# Shaping a minibinder against a DoxX family protein

Our target is a DoxX family protein from Actinomycetes.

Target sequence: MSSHTAFPTDKISIAGTGLAIVGASHFVAPQAFAPITSPLFPDNTRAWTLRNGGAETAIGMALTDRRTRPIGWFGLAAYLGFLGFRALQAQR

Starting binder sequence: EEEEEEEAELVKKVAEEVMEVVREVAEEIGGEGSPFAEATVRVFGSDLSVFVEVVVEELRRRRRRR

Backbone model:
Amino acid sequence: MSSHTAFPTDKISIAGTGLAIVGASHFVAPQAFAPITSPLFPDNTRAWTLRNGGAETAIGMALTDRRTRPIGWFGLAAYLGFLGFRALQAQR
Amino acid sequence: EEEEEEEAELVKKVAEEVMEVVREVAEEIGGEGSPFAEATVRVFGSDLSVFVEVVVEELRRRRRRR
Repeated sequence: MSSHTAFPTDKISIAGTGLAIVGASHFVAPQAFAPITSPLFPDNTRAWTLRNGGAETAIGMALTDRRTRPIGWFGLAAYLGFLGFRALQAQR
Repeated sequence: EEEEEEEAELVKKVAEEVMEVVREVAEEIGGEGSPFAEATVRVFGSDLSVFVEVVVEELRRRRRRR
């Protein structure tokens, strides 16, 4: 099985590491993220802030390492699909 | 002081790289220019903006504490 041809490594590893750091920041300062989380998740906003931070951290770490990158791509697509759907519902 | 500004610029550059990947995936899911892709990019862009502000504020606090 040699079909693991992917993007050039530097950009995806940088983006993965960056996303993981972004996710981790939700745990450091969850109150800073509450205003942008509340419109999408008005109930239990803090819990959702932490859930989103955790998801972003895990996805970012998975994207950073080429061995786990396919899992990271799947997770990112699932996360963005969910987030975008919530964003569209919030617009009404 | 110059290290703090370089770190802030690096943080912004990292955020831009993350946004490029997010935009590509959102467009693959919902299509280029779709309402779904635009909404996803807008929400995630807000998330990245808060991240940059949190880091930049921390760098400013270190500057004043010295």

Nothing here is measured in a lab: structures and outcomes alike are computer predictions.

## The binder's two helices

We begin with E17L, F44M and S46A in the binder, and predicted binding improves. On helix 1, E17 touches target I14, whereas leucine also reaches K11 and A15, a plausible gain in nonpolar contact. On helix 2, position 44 trades target L19 and E56 for L80 and L83, suitable company for a flexible methionine. Position 46 stays on target I36. We cannot divide the credit, and all three substitutions go forward.

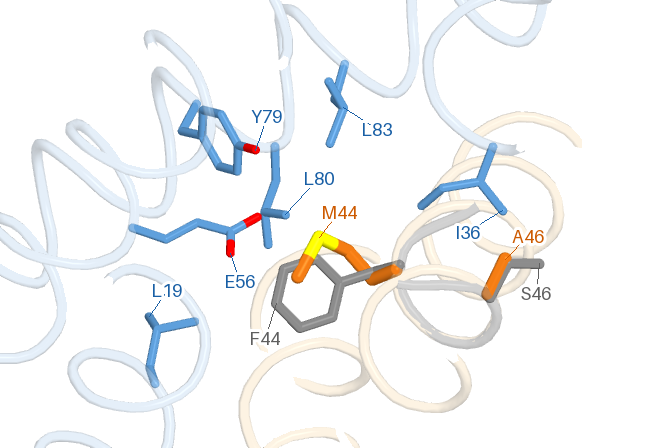
F44M and S46A near target L19, I36, E56, L80 and L83, with old side chains gray, new ones orange and target residues blue. Dashes in these pictures mark polar contacts in a single prediction; the text follows the consensus of the predictions, so the two can differ.

Next come I29S, A39E and D47Y, and this variant is predicted to bind far worse. Beforehand, binder I29 rests on target A77 and binder A39 on target L88, while binder D47 hydrogen-bonds to target H26 and lies against F33 and I36. The variant cannot be placed reliably, so we can only suspect that these interactions suffer. We leave it behind.

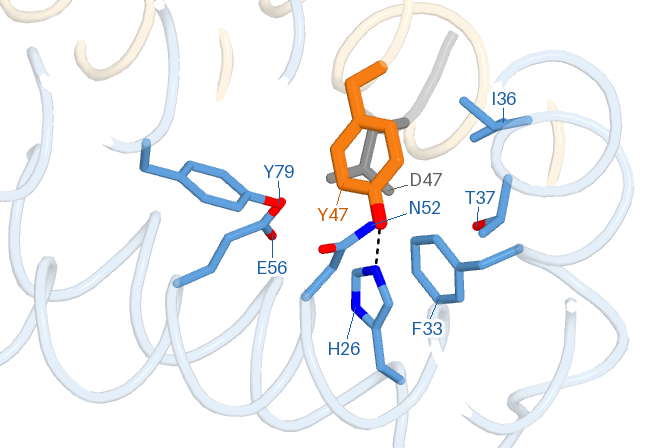
D47Y, with target H26, F33, I36 and E56 nearby.

E1N, on its own, is expected to enhance affinity. Neither side chain at this end of the binder makes lasting contact with the target, so the contacts offer no explanation. N1 joins the best design so far.

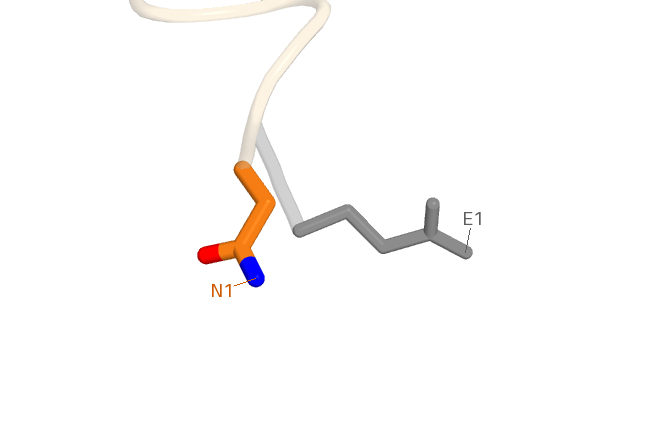
E1N, with no target residue close enough to show.

With V18I and V50T, predicted binding is essentially unchanged. Isoleucine meets the same target residues as valine: A15, G18 and L19. Threonine keeps target A32 and F33 but gives up I36, and binder V25 loses target L76. The pair seems tolerated, but is not kept.

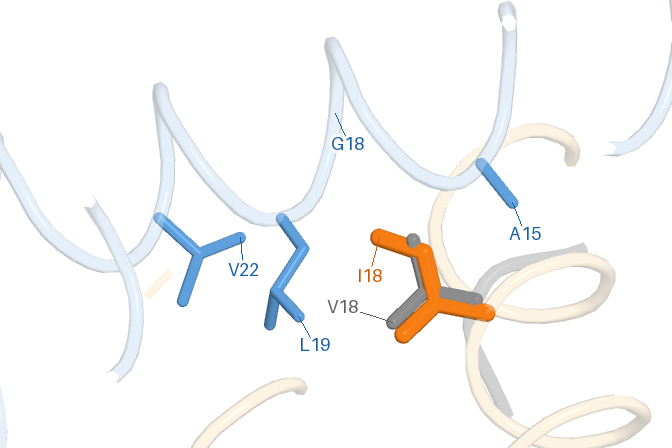
V18I beside target A15, G18, L19 and V22.

Now take V14I, L17W and P35A, which make a poorer predicted binder. Position 14 settles more fully onto target G18, and position 35 still only grazes target L88. Tryptophan, for all its size, keeps just target I14, losing leucine's contacts with K11 and A15. Perhaps its rigid rings fit this surface less well. We keep none of these.

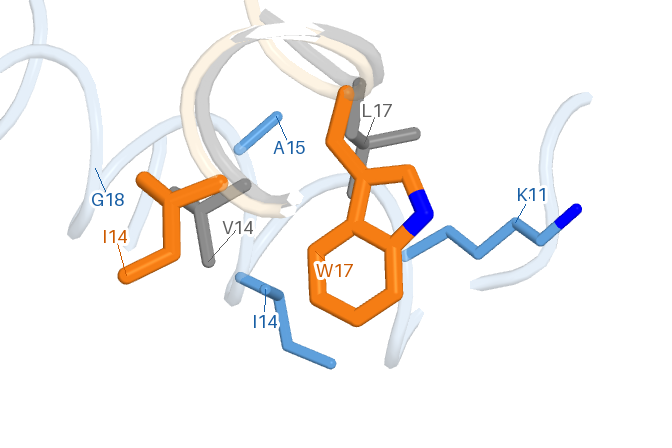
L17W and V14I opposite target K11, I14, A15 and G18.

The next step combines V18I, A46N and V54L, and the design is predicted to bind more tightly. Positions 18 and 46 keep their partners, and binder V25 again loses target L76. At 54, valine touches only target A29, while the longer leucine adds A32 and F33. That wider hydrophobic contact is a likely contributor, though it is not tested alone. This becomes the best design so far.

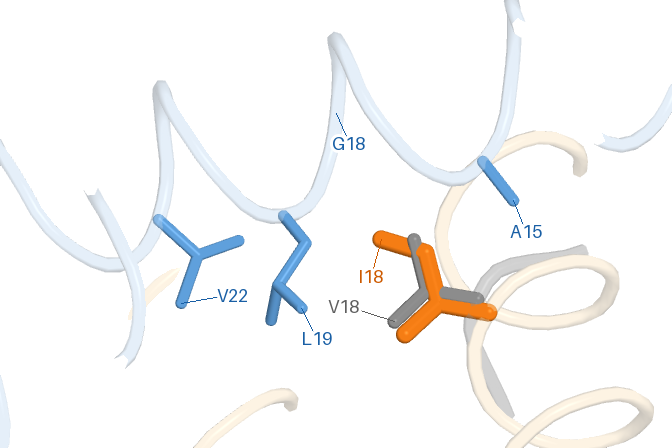
V18I facing target A15, G18, L19 and V22.

## The middle of helix 2 and the face of helix 1

What about A39V, D47P and F51L? Predicted binding is greatly reduced, with no dependable picture of the complex. The original residues cover a lot of ground: binder A39 meets target L88, binder D47 bonds to target H26, and binder F51 spans target I21, V22 and S25. Proline cannot supply that side-chain hydrogen bond and may also distort helix 2. We discard the set.

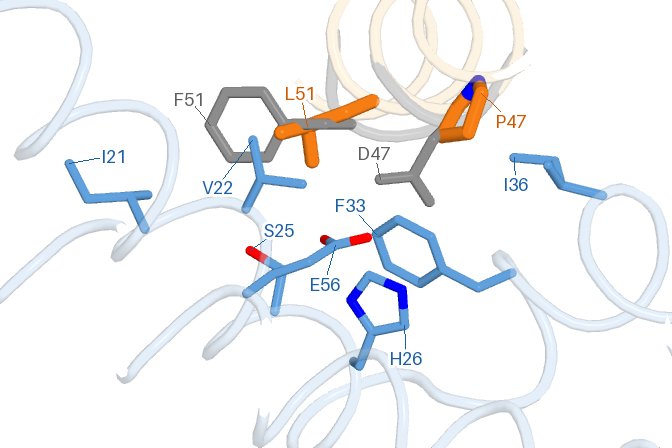
F51L and D47P among target I21, V22, S25, H26 and F33.

L17E, T40V and V50Y together are expected to reduce affinity sharply. Glutamate at 17 retains target K11 and I14 but loses A15. Position 40 stays on target L80, and tyrosine at 50 keeps target F33 and I36 but loses A32. Binder V25 regains target L76. Charge at 17 or bulk at 50 could be responsible, and nothing goes forward.

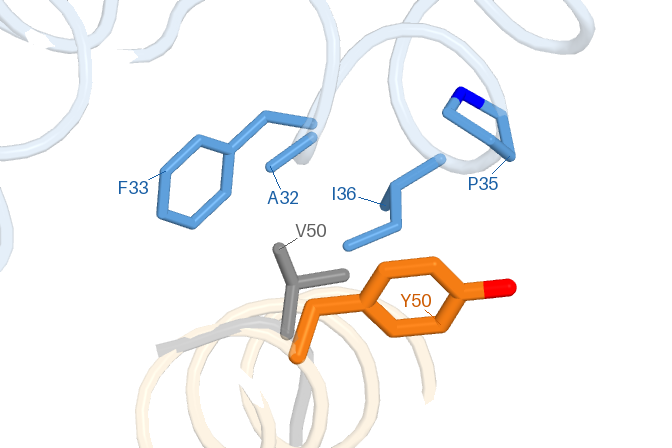
V50Y next to target A32, F33, P35 and I36.

The single substitution V22L leaves predicted binding about where it is. Leucine holds on to target L80 and adds L76, which binder V25 also touches again. Notice that extra contact need not improve a prediction. We stay with valine.

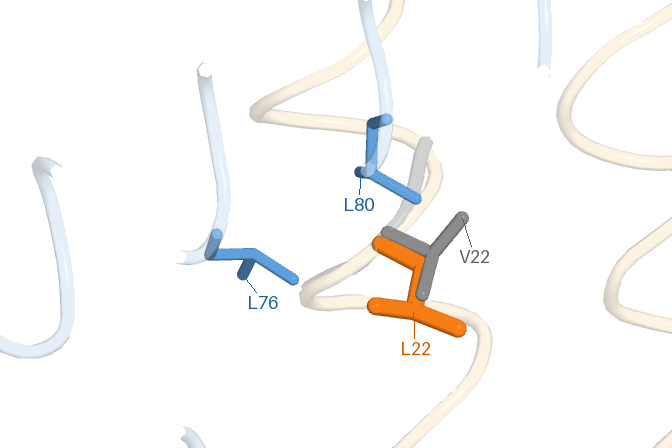
V22L alongside target L76 and L80.

Then we have L17I, A39K and F51P, giving a much poorer predicted binder. Isoleucine preserves leucine's partners, and lysine at 39 adds target A87 to L88. Proline at 51 keeps target V22 and picks up F33, but abandons I21 and S25. Elsewhere, binder V14 gains target I14, while binder I18 and L54 lose target L19 and F33, respectively. Replacing an aromatic ring with a helix breaker may shift the whole fit. The variant is dropped.

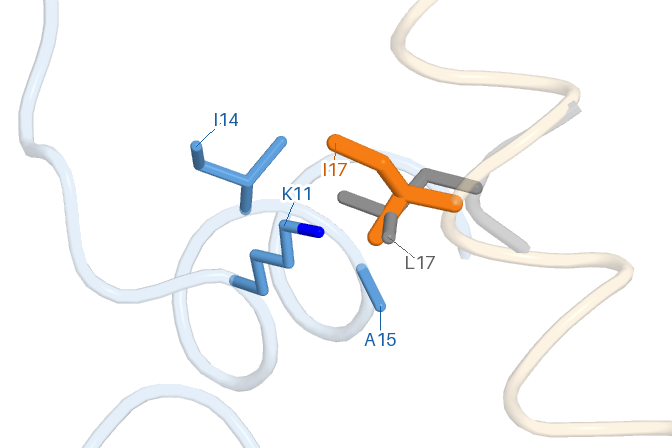
L17I with target K11, I14 and A15.

## The outskirts and the hydrophobic face

With E6R and R63A, the design is predicted to bind better. These positions lie near opposite ends of the binder's sequence, and neither has a steady partner on the target, before or after. An effect on the binder's own helices is conceivable, but the contacts do not tell us. Both substitutions enter the best design so far.

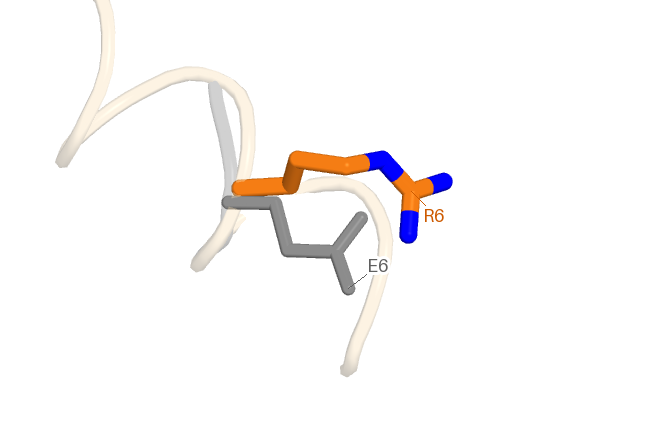
E6R, with no target residue near enough to be drawn.

We move to I18V, L48F and L54R, and predicted binding is much reduced. Position 18 keeps its partners, phenylalanine at 48 adds target L19 to V22, and binder D47 gains target I36. Arginine at 54 retains target A32 but loses A29 and F33. A charge may suit that nonpolar patch poorly, and the ring at 48 may be too bulky. We set all three aside.

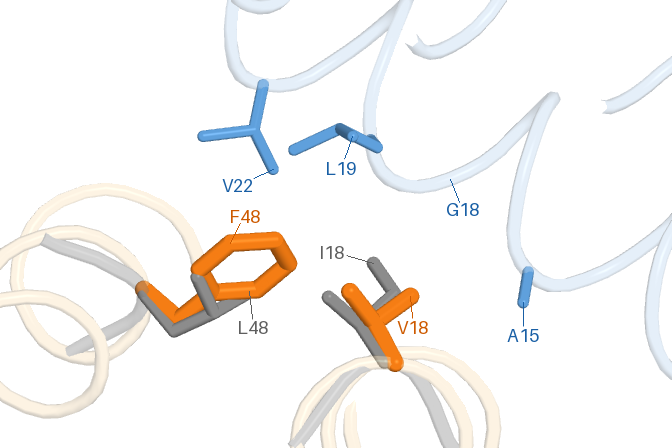
I18V and L48F around target A15, G18, L19 and V22.

K13E, I29L and N46A make no appreciable difference to predicted binding. Position 13 remains without a steady contact, leucine at 29 adds target L80 to A77, and position 46 touches target I36 either way. This suggests that asparagine at 46 is not essential. The best design so far stays as it is.

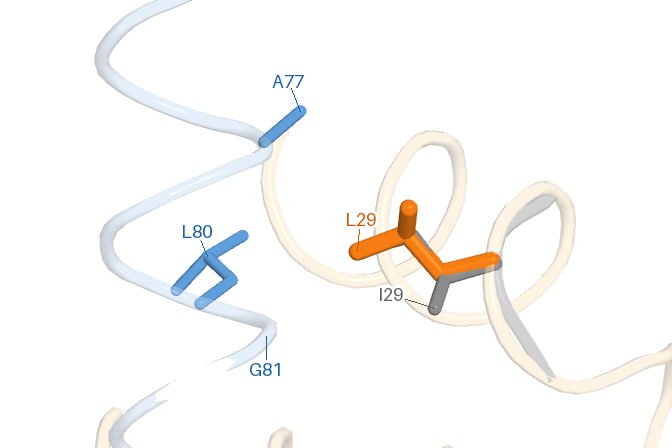
I29L near target A77, L80 and G81.

## Along the target's W73 to L88 stretch

Consider V25A, A26K and A39T: this design is predicted to bind far more weakly. Binder V25 lies against target W73, A77 and L80, whereas alanine touches only L76. The new lysine just brushes target L80, and position 39 moves from target L88 to A87. Binder E24 and D47 gain target W73 and I36, respectively. Shrinking residue 25 plausibly removes useful packing, and we do not keep the set.

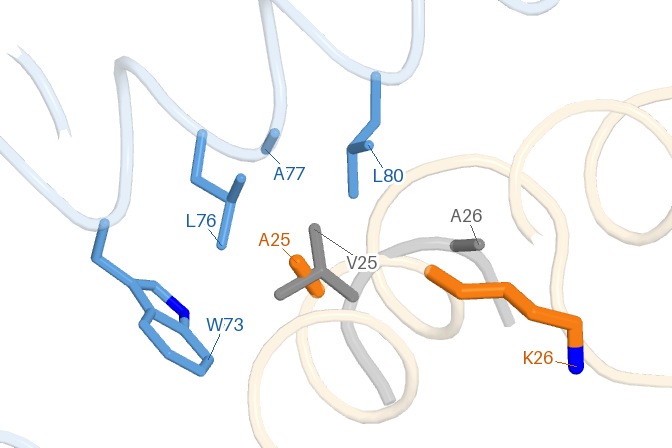
V25A and A26K opposite target W73, L76, A77 and L80.

I29S, F36S and V50F are expected to reduce affinity greatly. In the best design so far, binder I29 meets target A77, binder F36 covers target G81, G84 and L88, and binder V50 sits on target A32, F33 and I36. Glycines leave room for a ring to lie close to a helix, space that serine is unlikely to fill. The variant's placement is too uncertain to check this, and we move on without it.

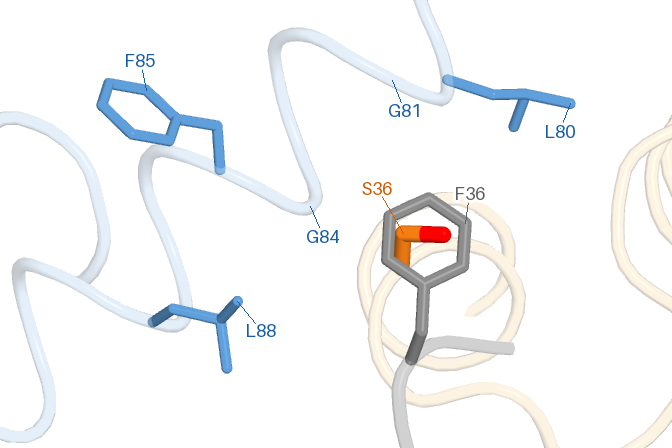
F36S beside target L80, G81, G84, F85 and L88.

## Around the target's V22 and H26

The combination of T40K, V43I and D47Y is predicted to bind much worse. Binder T40 and V43 ordinarily touch target L80 and L40, respectively, and no trustworthy arrangement emerges for their replacements. Lysine would bring charge to a hydrophobic spot, and tyrosine might disrupt the hydrogen bond to target H26. None is retained.

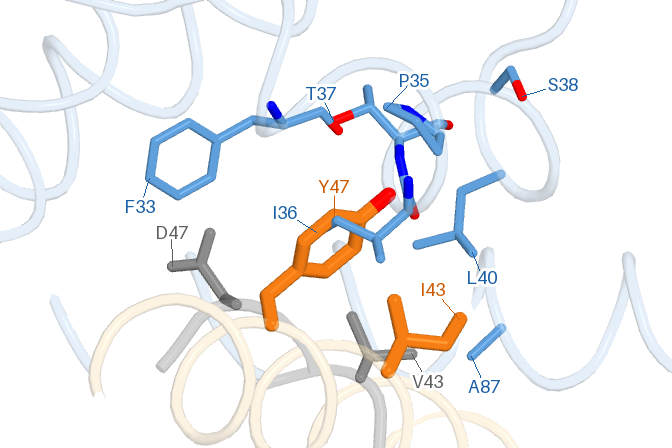
D47Y and V43I, with the variant laid onto the earlier design's pose, near target F33, I36 and L40.

For A39V, D47R and L54A, predicted binding is sharply reduced. Locally, arginine looks attractive: it keeps the bond to target H26, exchanges F33 for I36, and forms a salt bridge with E56, where aspartate has a like charge. Binder positions 39, 25 and 29 also gain target A87, L76 and L80, respectively. But alanine at 54 has no steady contact, binder L17 loses target A15, and binder N46 loses target I36. These losses may outweigh the salt bridge, or arginine itself may disturb the fit. We pass over this variant.

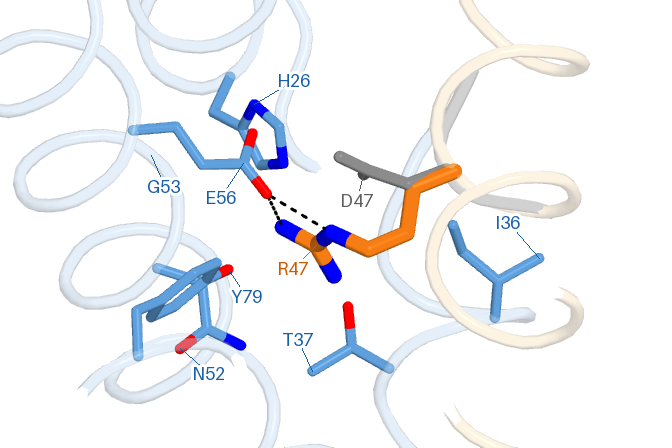
D47R amid target H26, I36, N52, E56 and Y79.

L48W, by itself, yields a far poorer predicted binder. Tryptophan keeps target V22 and adds G18, but on the other helix, binder L17 loses target A15 and binder I18 loses target L19. The large rings may wedge helix 1 away, consistent with our suspicion about bulk in L48F. Leucine stays.

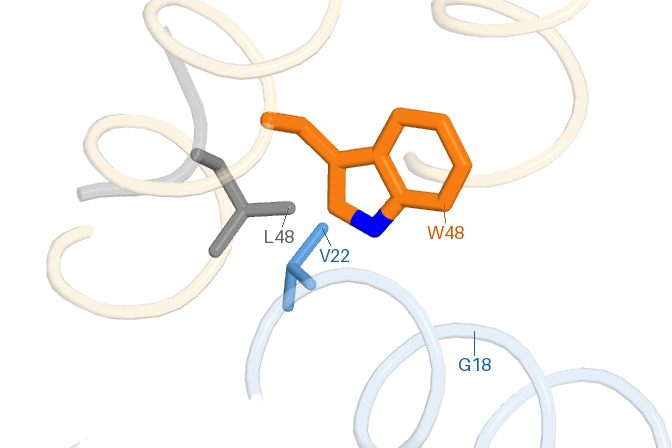
L48W against target G18 and V22.

## The whole interface

The best design overall carries E1N, E6R, E17L, V18I, F44M, S46N, V54L and R63A. It is predicted to bind far better than the start, and its interface is modelled with confidence.

Final binder sequence: NEEEEREAELVKKVAELIMEVVREVAEEIGGEGSPFAEATVRVMGNDLSVFVELVVEELRRRARRR

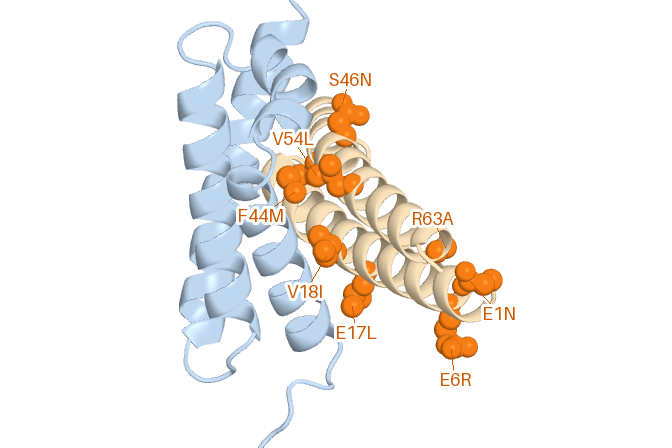
The final complex, with the target pale blue, the binder pale orange and side chains that differ from the start as orange spheres.

So what does this target want? The predictions favor a broad, mostly hydrophobic face on two unbroken helices. On binder helix 1, that means leucine at 17 against target K11, I14 and A15, isoleucine or valine at 18, and branched nonpolar side chains at 21, 22, 25 and 29 along target W73, A77 and L80.

On binder helix 2, they favor phenylalanine at 36 over the target's glycines and at 51 beside target I21, V22 and S25. Methionine at 44 meets target L80, leucine at 48 meets target V22, and valine at 50 and leucine at 54 share target A32 and F33. They also favor keeping a small alanine at 39 and the aspartate at 47 that bonds to target H26, although, like most positions here, these are only ever changed alongside others.

The clearest thing to avoid is tryptophan at 48. Combined substitutions also argue against proline in the middle of helix 2, rings at 17 or 50, charges at 17, 40 or 54, and very small side chains at 25, 29, 36 or 54. In these predictions, a new contact in one place is worth little if the rest of the face no longer fits.